The target was asparagine synthase from Microbacterium.

Target sequence: MAEHKRMRTRDVVAEGLYIASAATRLTLKNAILVHILAEGEDFDEERYVPEAREALLALAAEAEDDAERTERERKTARGRYSDSSGTHDYRSRDVRNLRRRNKQSLHVAKELRARAENDVELHKLIADARDAAWHEVAGNIDRVLRIEAARPDLDPDYDRMRIARMQALRLVDLPRLRSRRRSMQKQQELREEGVEPADVQVARGGFDPAELE

Starting minibinder sequence: SDDNAELIEILIDKVEAYLEYVRRKDGKGSPKEKVLKRLIKRLKKLAEEADDDDDDEEISAKLFNIAAAFNKAL

The predicted pose of the binder on its target:
Amino acid sequence: MAEHKRMRTRDVVAEGLYIASAATRLTLKNAILVHILAEGEDFDEERYVPEAREALLALAAEAEDDAERTERERKTARGRYSDSSGTHDYRSRDVRNLRRRNKQSLHVAKELRARAENDVELHKLIADARDAAWHEVAGNIDRVLRIEAARPDLDPDYDRMRIARMQALRLVDLPRLRSRRRSMQKQQELREEGVEPADVQVARGGFDPAELE
Amino acid sequence: SDDNAELIEILIDKVEAYLEYVRRKDGKGSPKEKVLKRLIKRLKKLAEEADDDDDDEEISAKLFNIAAAFNKAL
């Protein structure tokens, strides 16, 4: 039962690398947003290469520390006897599990260090982080414009312009357009669903502030 | 590329819509109007660059910078 339910080492390592890449992208995204929005700097991909490398190396070091801790726990487990009533030998199972975890952690660390030396991987992480930063910026633009479009106007010309703004905001969404490379068919489907005027009833009645909240 | 050109045109539409709102609320000549007009000029220039050629990543980075400036102006 337990052996048939275990993930293969390569699957555990792949999951660890996926998680580490996601954590690195998040760190890079936040750094990009700080530099662009708070400090007013233009985006420069090369600026983030050392940060990407250092983030991966830090995660590799954490995996190495986990491997050392797991090895110490394995040695302690080997030196003890089970006090169970003889139904199961948890000590032998614990030792095997700790050995497996130790090897997994070392493999993750090795792969992370290899990625930290791979310039193509570093630039891919940075590009993905910029895309994530774009989604936040574009999403915030659309959010603020929706709030402004919902504000009451006493000027009849503003009401007409507010309707046009709401139609523009609702028919096209900046974040969705940026995902074109990832899912061309998916992006096209979303546009057909989101752009069809007969399906966009909220846009025609969307200048009621209560409906937009 | 076509993706960047489309994004640029949509962002122009959004900045122009907000500029009209600012003109009605704050009157002509406000500091925010000046910033928004500069952003529109930058976007239109970038649209020309996107048509002429080029490195999609360079265009995307410039578009990101302009979008961030618009976000700050909001």

Nothing was measured in the lab: all structures and effects on binding were predicted by a model.

## Round 1

In the prediction, Tyr18Val + Tyr21Glu appeared to compromise binding severely compared with the starting design. On the binder's first helix, Tyr18 had rested against target Leu145, while Tyr21 had formed hydrogen bonds with target Glu148 and Tyr158. The variant could not be placed reliably, so the cost of losing either ring remained unknown. The starting design stayed as the template for further replacements.

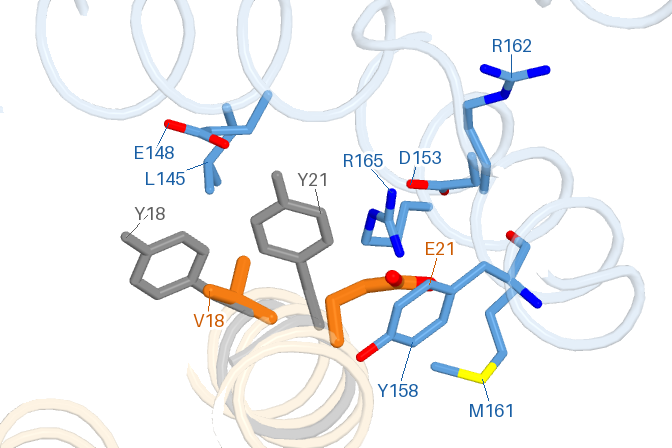
Tyr18Val + Tyr21Glu laid onto the earlier pose, with old side chains in gray, new ones in orange and target residues, including Leu145, Glu148 and Tyr158, in blue. Only one of the repeated predictions is pictured each time, with dashes for its possible hydrogen bonds; the discussion ignores those that don't recur across predictions.

## Round 2

The Tyr21Ile + Asn71Gln + Leu74Met variant was predicted to bind the target more avidly than the template. Ile21 gave up the tyrosine's hydrogen bonds but still lay against target Glu148. On the binder's third helix, Gln71 kept the hydrogen bond to target Asn140 and touched Leu37 instead of Val137 and Ile141. The terminal Met74 retained target Ile141 and Val144 and also reached Leu145, which binder Phe70 no longer touched. Methionine's longer, flexible chain may have suited this hydrophobic patch, although no replacement was tested alone. All three were carried forward.

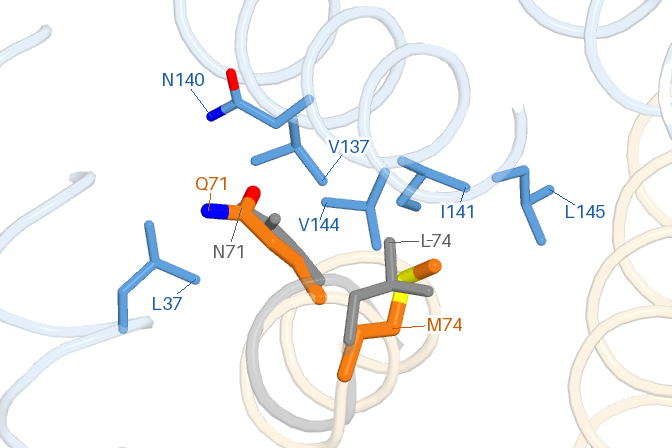
Asn71Gln + Leu74Met with target Leu37, Asn140, Ile141, Val144 and Leu145.

## Round 3

Following Asn4His + Ile10Gln + Lys14Tyr, all on the first helix, the modelled complex was far less stable than the template's. Position 4 had no lasting contact before or after. Gln10 met target Arg170 where isoleucine had met Leu171. Tyr14 lay against target Ile141, Leu145 and Leu171 but lacked lysine's salt bridge to Asp142. Losing that charge pair, or making position 10 polar, could have been responsible.

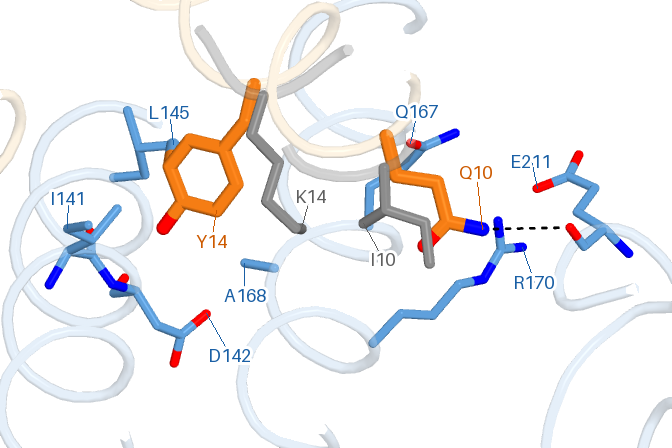
Ile10Gln + Lys14Tyr with target Ile141, Asp142, Leu145 and Arg170.

## Round 4

Against the template, Lys14Arg + Glu57Asp + Leu63Ala was predicted to leave a much poorer binder. Arg14 preserved the salt bridge to target Asp142. On the third helix, however, the shorter Asp57 lost the bridge to target Arg130, and Ala63 lost leucine's contact with target Trp134. The binder also shifted. The two shortened side chains were plausible causes, though arginine could not be cleared.

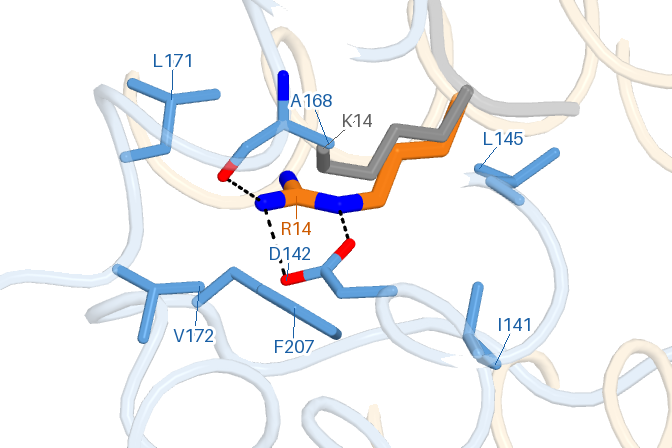
Lys14Arg with target Ile141, Asp142, Leu145 and Leu171.

## Round 5

Relative to the template, Ile10Leu + Ile21Pro made the design a far poorer binder in the prediction. The two isoleucines had touched target Leu171 and Glu148, respectively, and no dependable pose emerged without them. Leucine was a conservative replacement, whereas proline, which lacks a backbone amide hydrogen, may have disrupted the first helix.

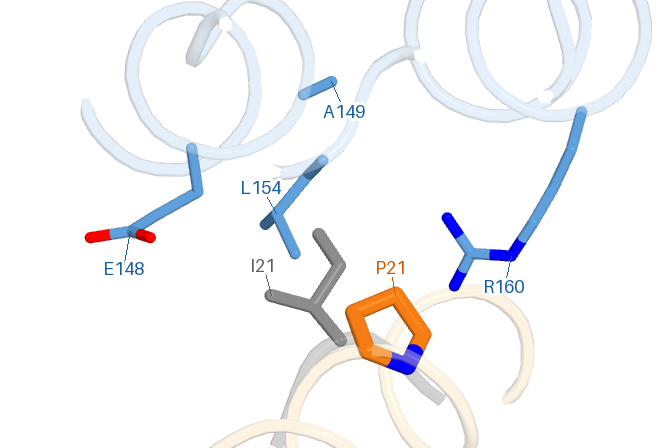
Ile21Pro laid onto the earlier pose, with target Glu148, Ala149, Leu154 and Arg160.

## Round 6

As computed, Arg24Glu + Ala67Val appeared to weaken the template's binding greatly. On the first helix, Arg24 had only brushed target Pro156, while Glu24 brought a negative charge close to target Asp155. On the third helix, Val67 kept the contact with target Trp134 and added Val137. Charge repulsion, or crowding by the branched valine, may have outweighed the extra packing.

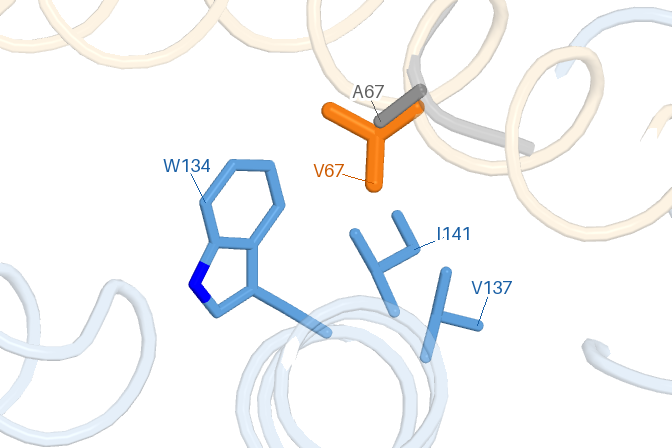
Ala67Val with target Trp134, Val137 and Ile141.

## Round 7

The Asn65Ser + Phe70Tyr + Met74Ser variant was expected to bind much less avidly than the template. On the third helix, Asn65 had hydrogen-bonded to the backbone of target Phe43, and Phe70 had joined Met74 on the hydrophobic patch around target Ile141. The variant's placement was uncertain. Ser65 may have been too short for that bond, and the hydroxyls at 70 and 74 may have suited the patch poorly.

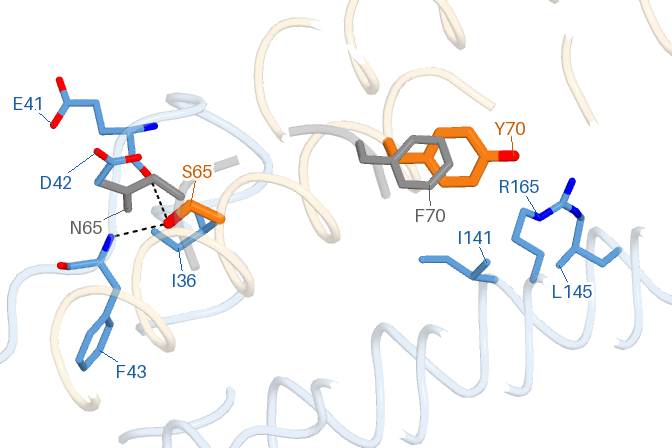
Asn65Ser + Phe70Tyr with target Asp42, Phe43, Ile141 and Leu145.

## Round 8

Following Asp3Leu + Ile10Asp + Lys14Trp, the computed complex was much less stable than the template's. The binder moved, and Leu3 lost aspartate's faint contacts with target Leu177 and Arg181. Asp10 left target Leu171 and only grazed Ala168. Trp14 lay against target Ile141, Leu145 and Arg165, without the bridge to Asp142. As in round 3, polarity at 10 and a ring at 14 came together, so either could have been at fault.

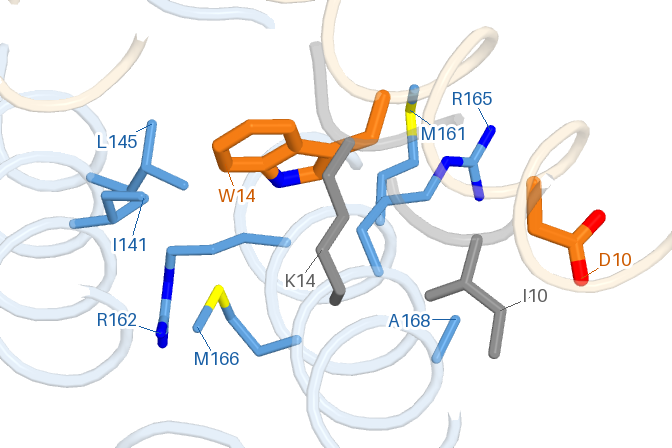
Ile10Asp + Lys14Trp with target Ile141, Leu145, Arg165 and Ala168.

## Round 9

Against the template, Ile21Tyr + Glu57Ile was predicted to give a far weaker binder. Ile21 had touched target Glu148 and Glu57 had paired with target Arg130, but the new contacts could not be established. Since the starting design had accommodated Tyr21, suspicion fell more on Ile57, which could not form a salt bridge.

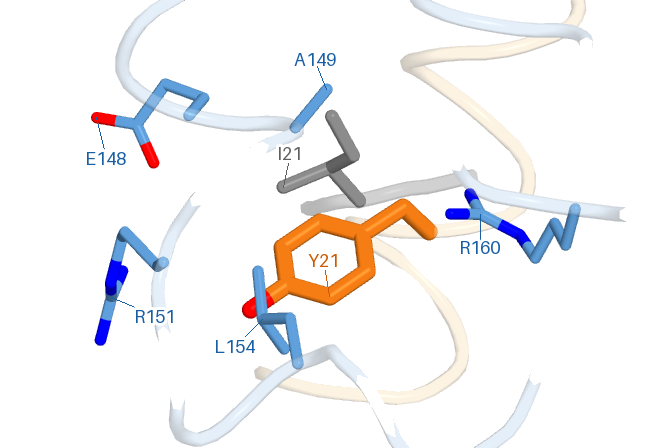
Ile21Tyr laid onto the earlier pose, with target Glu148, Arg151 and Leu154.

## Round 10

Relative to the template, Glu57Val + Ser60Tyr made predicted binding much poorer. Valine removed the charge that had paired with target Arg130, and tyrosine added bulk one helical turn away, where Ser60 had just grazed the same arginine. Either could have disturbed this site, but the model found no convincing arrangement to show how.

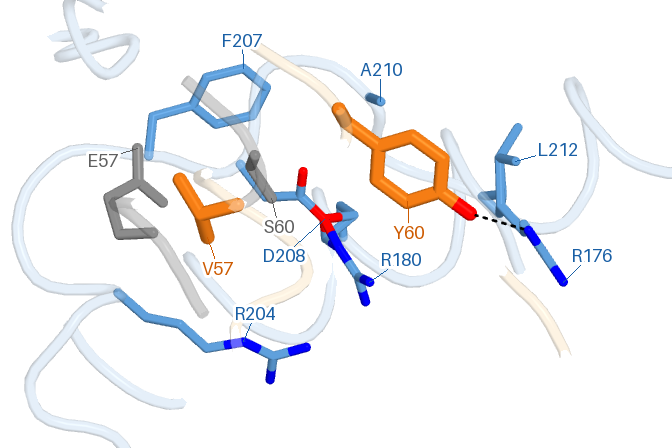
Glu57Val + Ser60Tyr with target Arg176, Arg180, Arg204 and Phe207.

## Round 11

According to the model, Ser60Ala + Lys72Ala + Met74Lys appeared to impair the template's binding badly. Ser60 had lightly touched target Arg130, and Lys72 had skimmed target Leu37, Ala38 and Gly40. Met74 had been more firmly engaged, so a charge beside target Ile141, Val144 and Leu145 seemed the likeliest problem, although the variant's pose was unresolved.

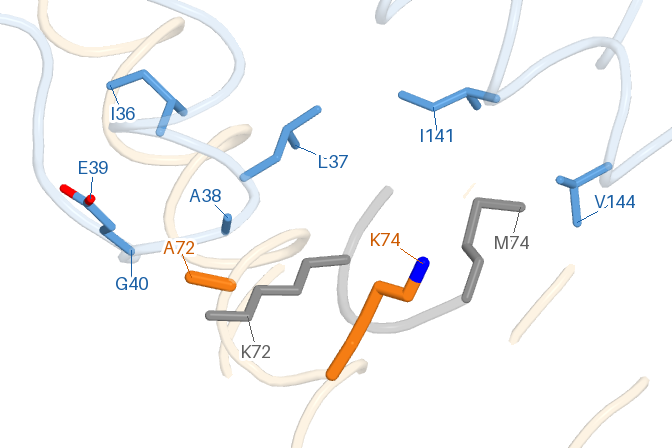
Lys72Ala + Met74Lys laid onto the earlier pose, with target Leu37, Ala38, Ile141 and Val144.

## Round 12

The Leu7Val + Ile10Asp + Met74Pro variant was predicted to bind far less avidly than the template. Leu7 had rested on target Leu174 and Leu177, Ile10 on target Leu171, and Met74 on the patch around target Val144. No trustworthy pose resulted. Smaller or charged side chains probably weakened hydrophobic packing at both ends of the binder's chain.

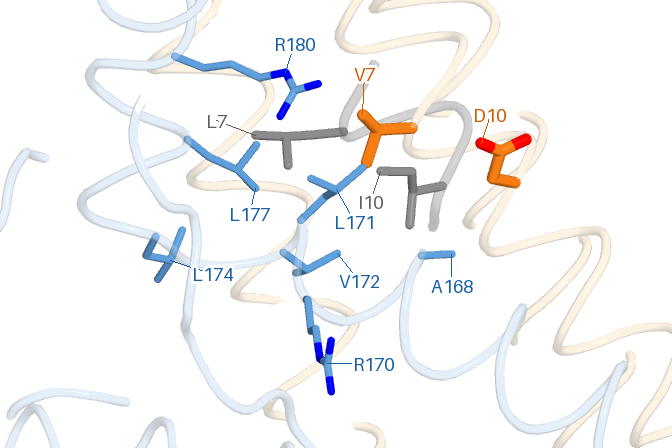
Leu7Val + Ile10Asp with target Leu171, Val172, Leu174 and Leu177.

## Round 13

Following Glu20Tyr + Ile21Met, the modelled complex was about as stable as the template's. On the first helix, Tyr20 reached target Tyr158, where glutamate had had no regular partner. Met21 kept the contact with target Glu148 and added Leu154. The contacts did not explain why more packing brought no gain, and neither replacement was kept.

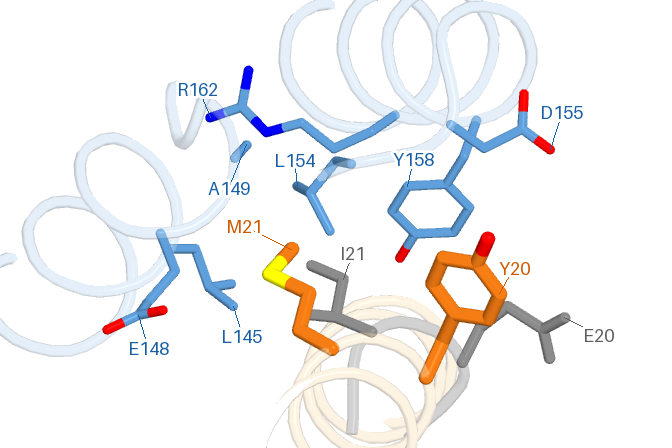
Glu20Tyr + Ile21Met with target Glu148, Leu154 and Tyr158.

## Round 14

Against the template, Arg24Tyr + Ala61Ile was predicted to yield a better binder. Arg24 had made only glancing contact with target Pro156, whereas Tyr24 settled against the target loop at Asp153, Asp155 and Tyr158 and hydrogen-bonded to the Asp155 backbone. On the third helix, Ala61 had scarcely reached target Arg130, while Ile61 pressed against both Arg130 and Phe43. Each larger side chain seemed to fill underused space, though their contributions were not separated. Both entered the template.

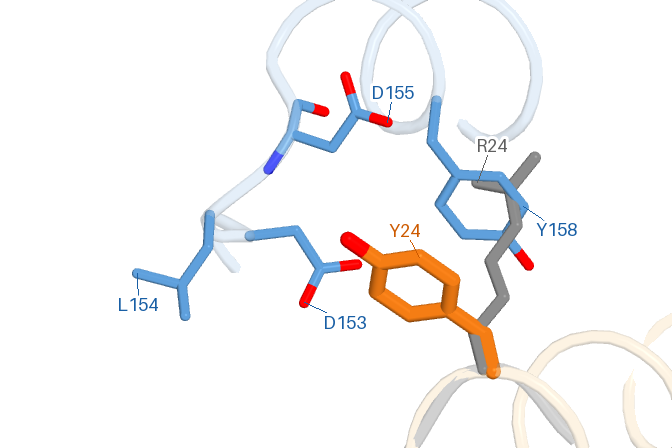
Arg24Tyr, with the earlier binder laid onto the variant's pose, beside target Asp153, Leu154, Asp155 and Tyr158.

## Round 15

Relative to the template, Leu63Phe + Phe64Tyr + Phe70Ile made the design a much poorer binder in the model. Phe63 still touched target Trp134. Phe64 had nestled among target Ile32, Ile36, Phe43, Arg130, Ala133 and Trp134, but Tyr64 retained only Arg130 and Trp134 and hydrogen-bonded to Asp131. Its hydroxyl was perhaps unwelcome in the largely nonpolar pocket. Ile70 also nearly lost contact with target Ile141, which may have added to the cost.

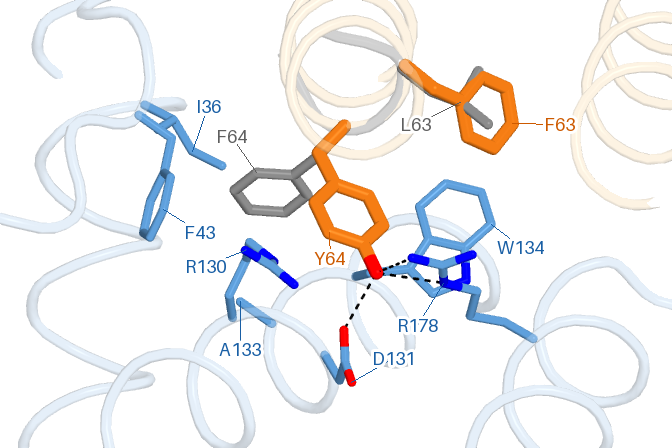
Leu63Phe + Phe64Tyr with target Ile36, Phe43, Arg130, Asp131 and Trp134.

## Round 16

In the prediction, Lys14Trp + Phe64Trp appeared to reduce binding sharply from the template's level. Trp14 could not reproduce lysine's salt bridge to target Asp142, and Trp64 may have been too large for the pocket that had held phenylalanine. With no reliable placement of the variant, both explanations remained tentative.

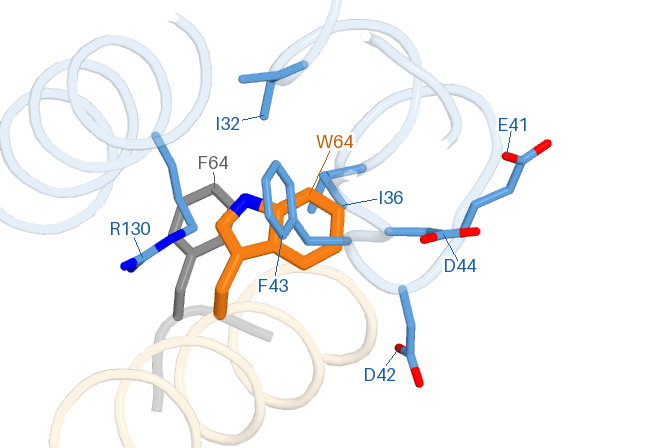
Phe64Trp laid onto the earlier pose, with target Ile32, Ile36, Phe43 and Arg130.

## The final design

The best design came from round 14. It carried Tyr21Ile + Arg24Tyr + Ala61Ile + Asn71Gln + Leu74Met and was predicted to bind better than the start, with a confidently modelled interface.

Final sequence: SDDNAELIEILIDKVEAYLEIVRYKDGKGSPKEKVLKRLIKRLKKLAEEADDDDDDEEISIKLFNIAAAFQKAM

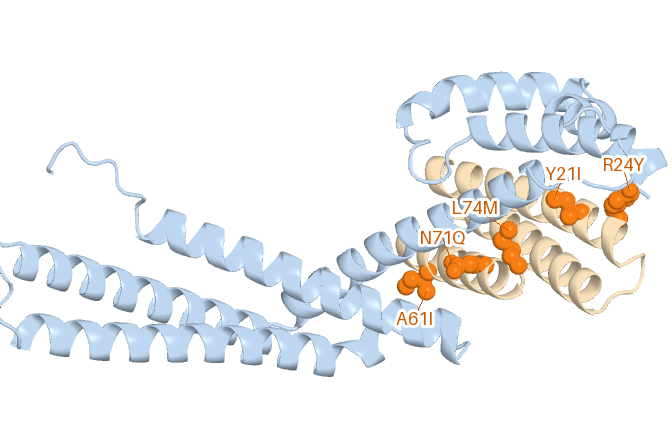
The whole final complex, with the target in pale blue, the binder in pale orange and side chains that differ from the start as orange spheres.

## What the predictions favored

Because replacements always came in groups, preferences at single positions were inferred. On the binder's first helix, the predictions favored aliphatic Leu7 and Ile10 against the target surface around Leu174, and Lys14 paired with target Asp142. Tyr18 covered target Leu145, isoleucine or methionine served at 21, and Tyr24 offered a ring and a hydrogen bond to the target loop around Asp155.

On the third helix, they favored Glu57 and Ile61 beside target Arg130, Leu63 and a small Ala67 against target Trp134, and Phe64 in the adjoining pocket. Amides at 65 and 71 supplied hydrogen bonds to the target's Phe43 backbone and Asn140, respectively. Nonpolar Phe70 and Met74 together covered target Ile141, Val144 and Leu145.

The changes to avoid, as predicted, were loss of the salt bridges at binder positions 14 and 57, polar or charged residues at 10 and 74, an acid at 24, a larger or hydroxylated ring at 64, and proline within a helix. Extra contacts alone did not guarantee better predicted binding.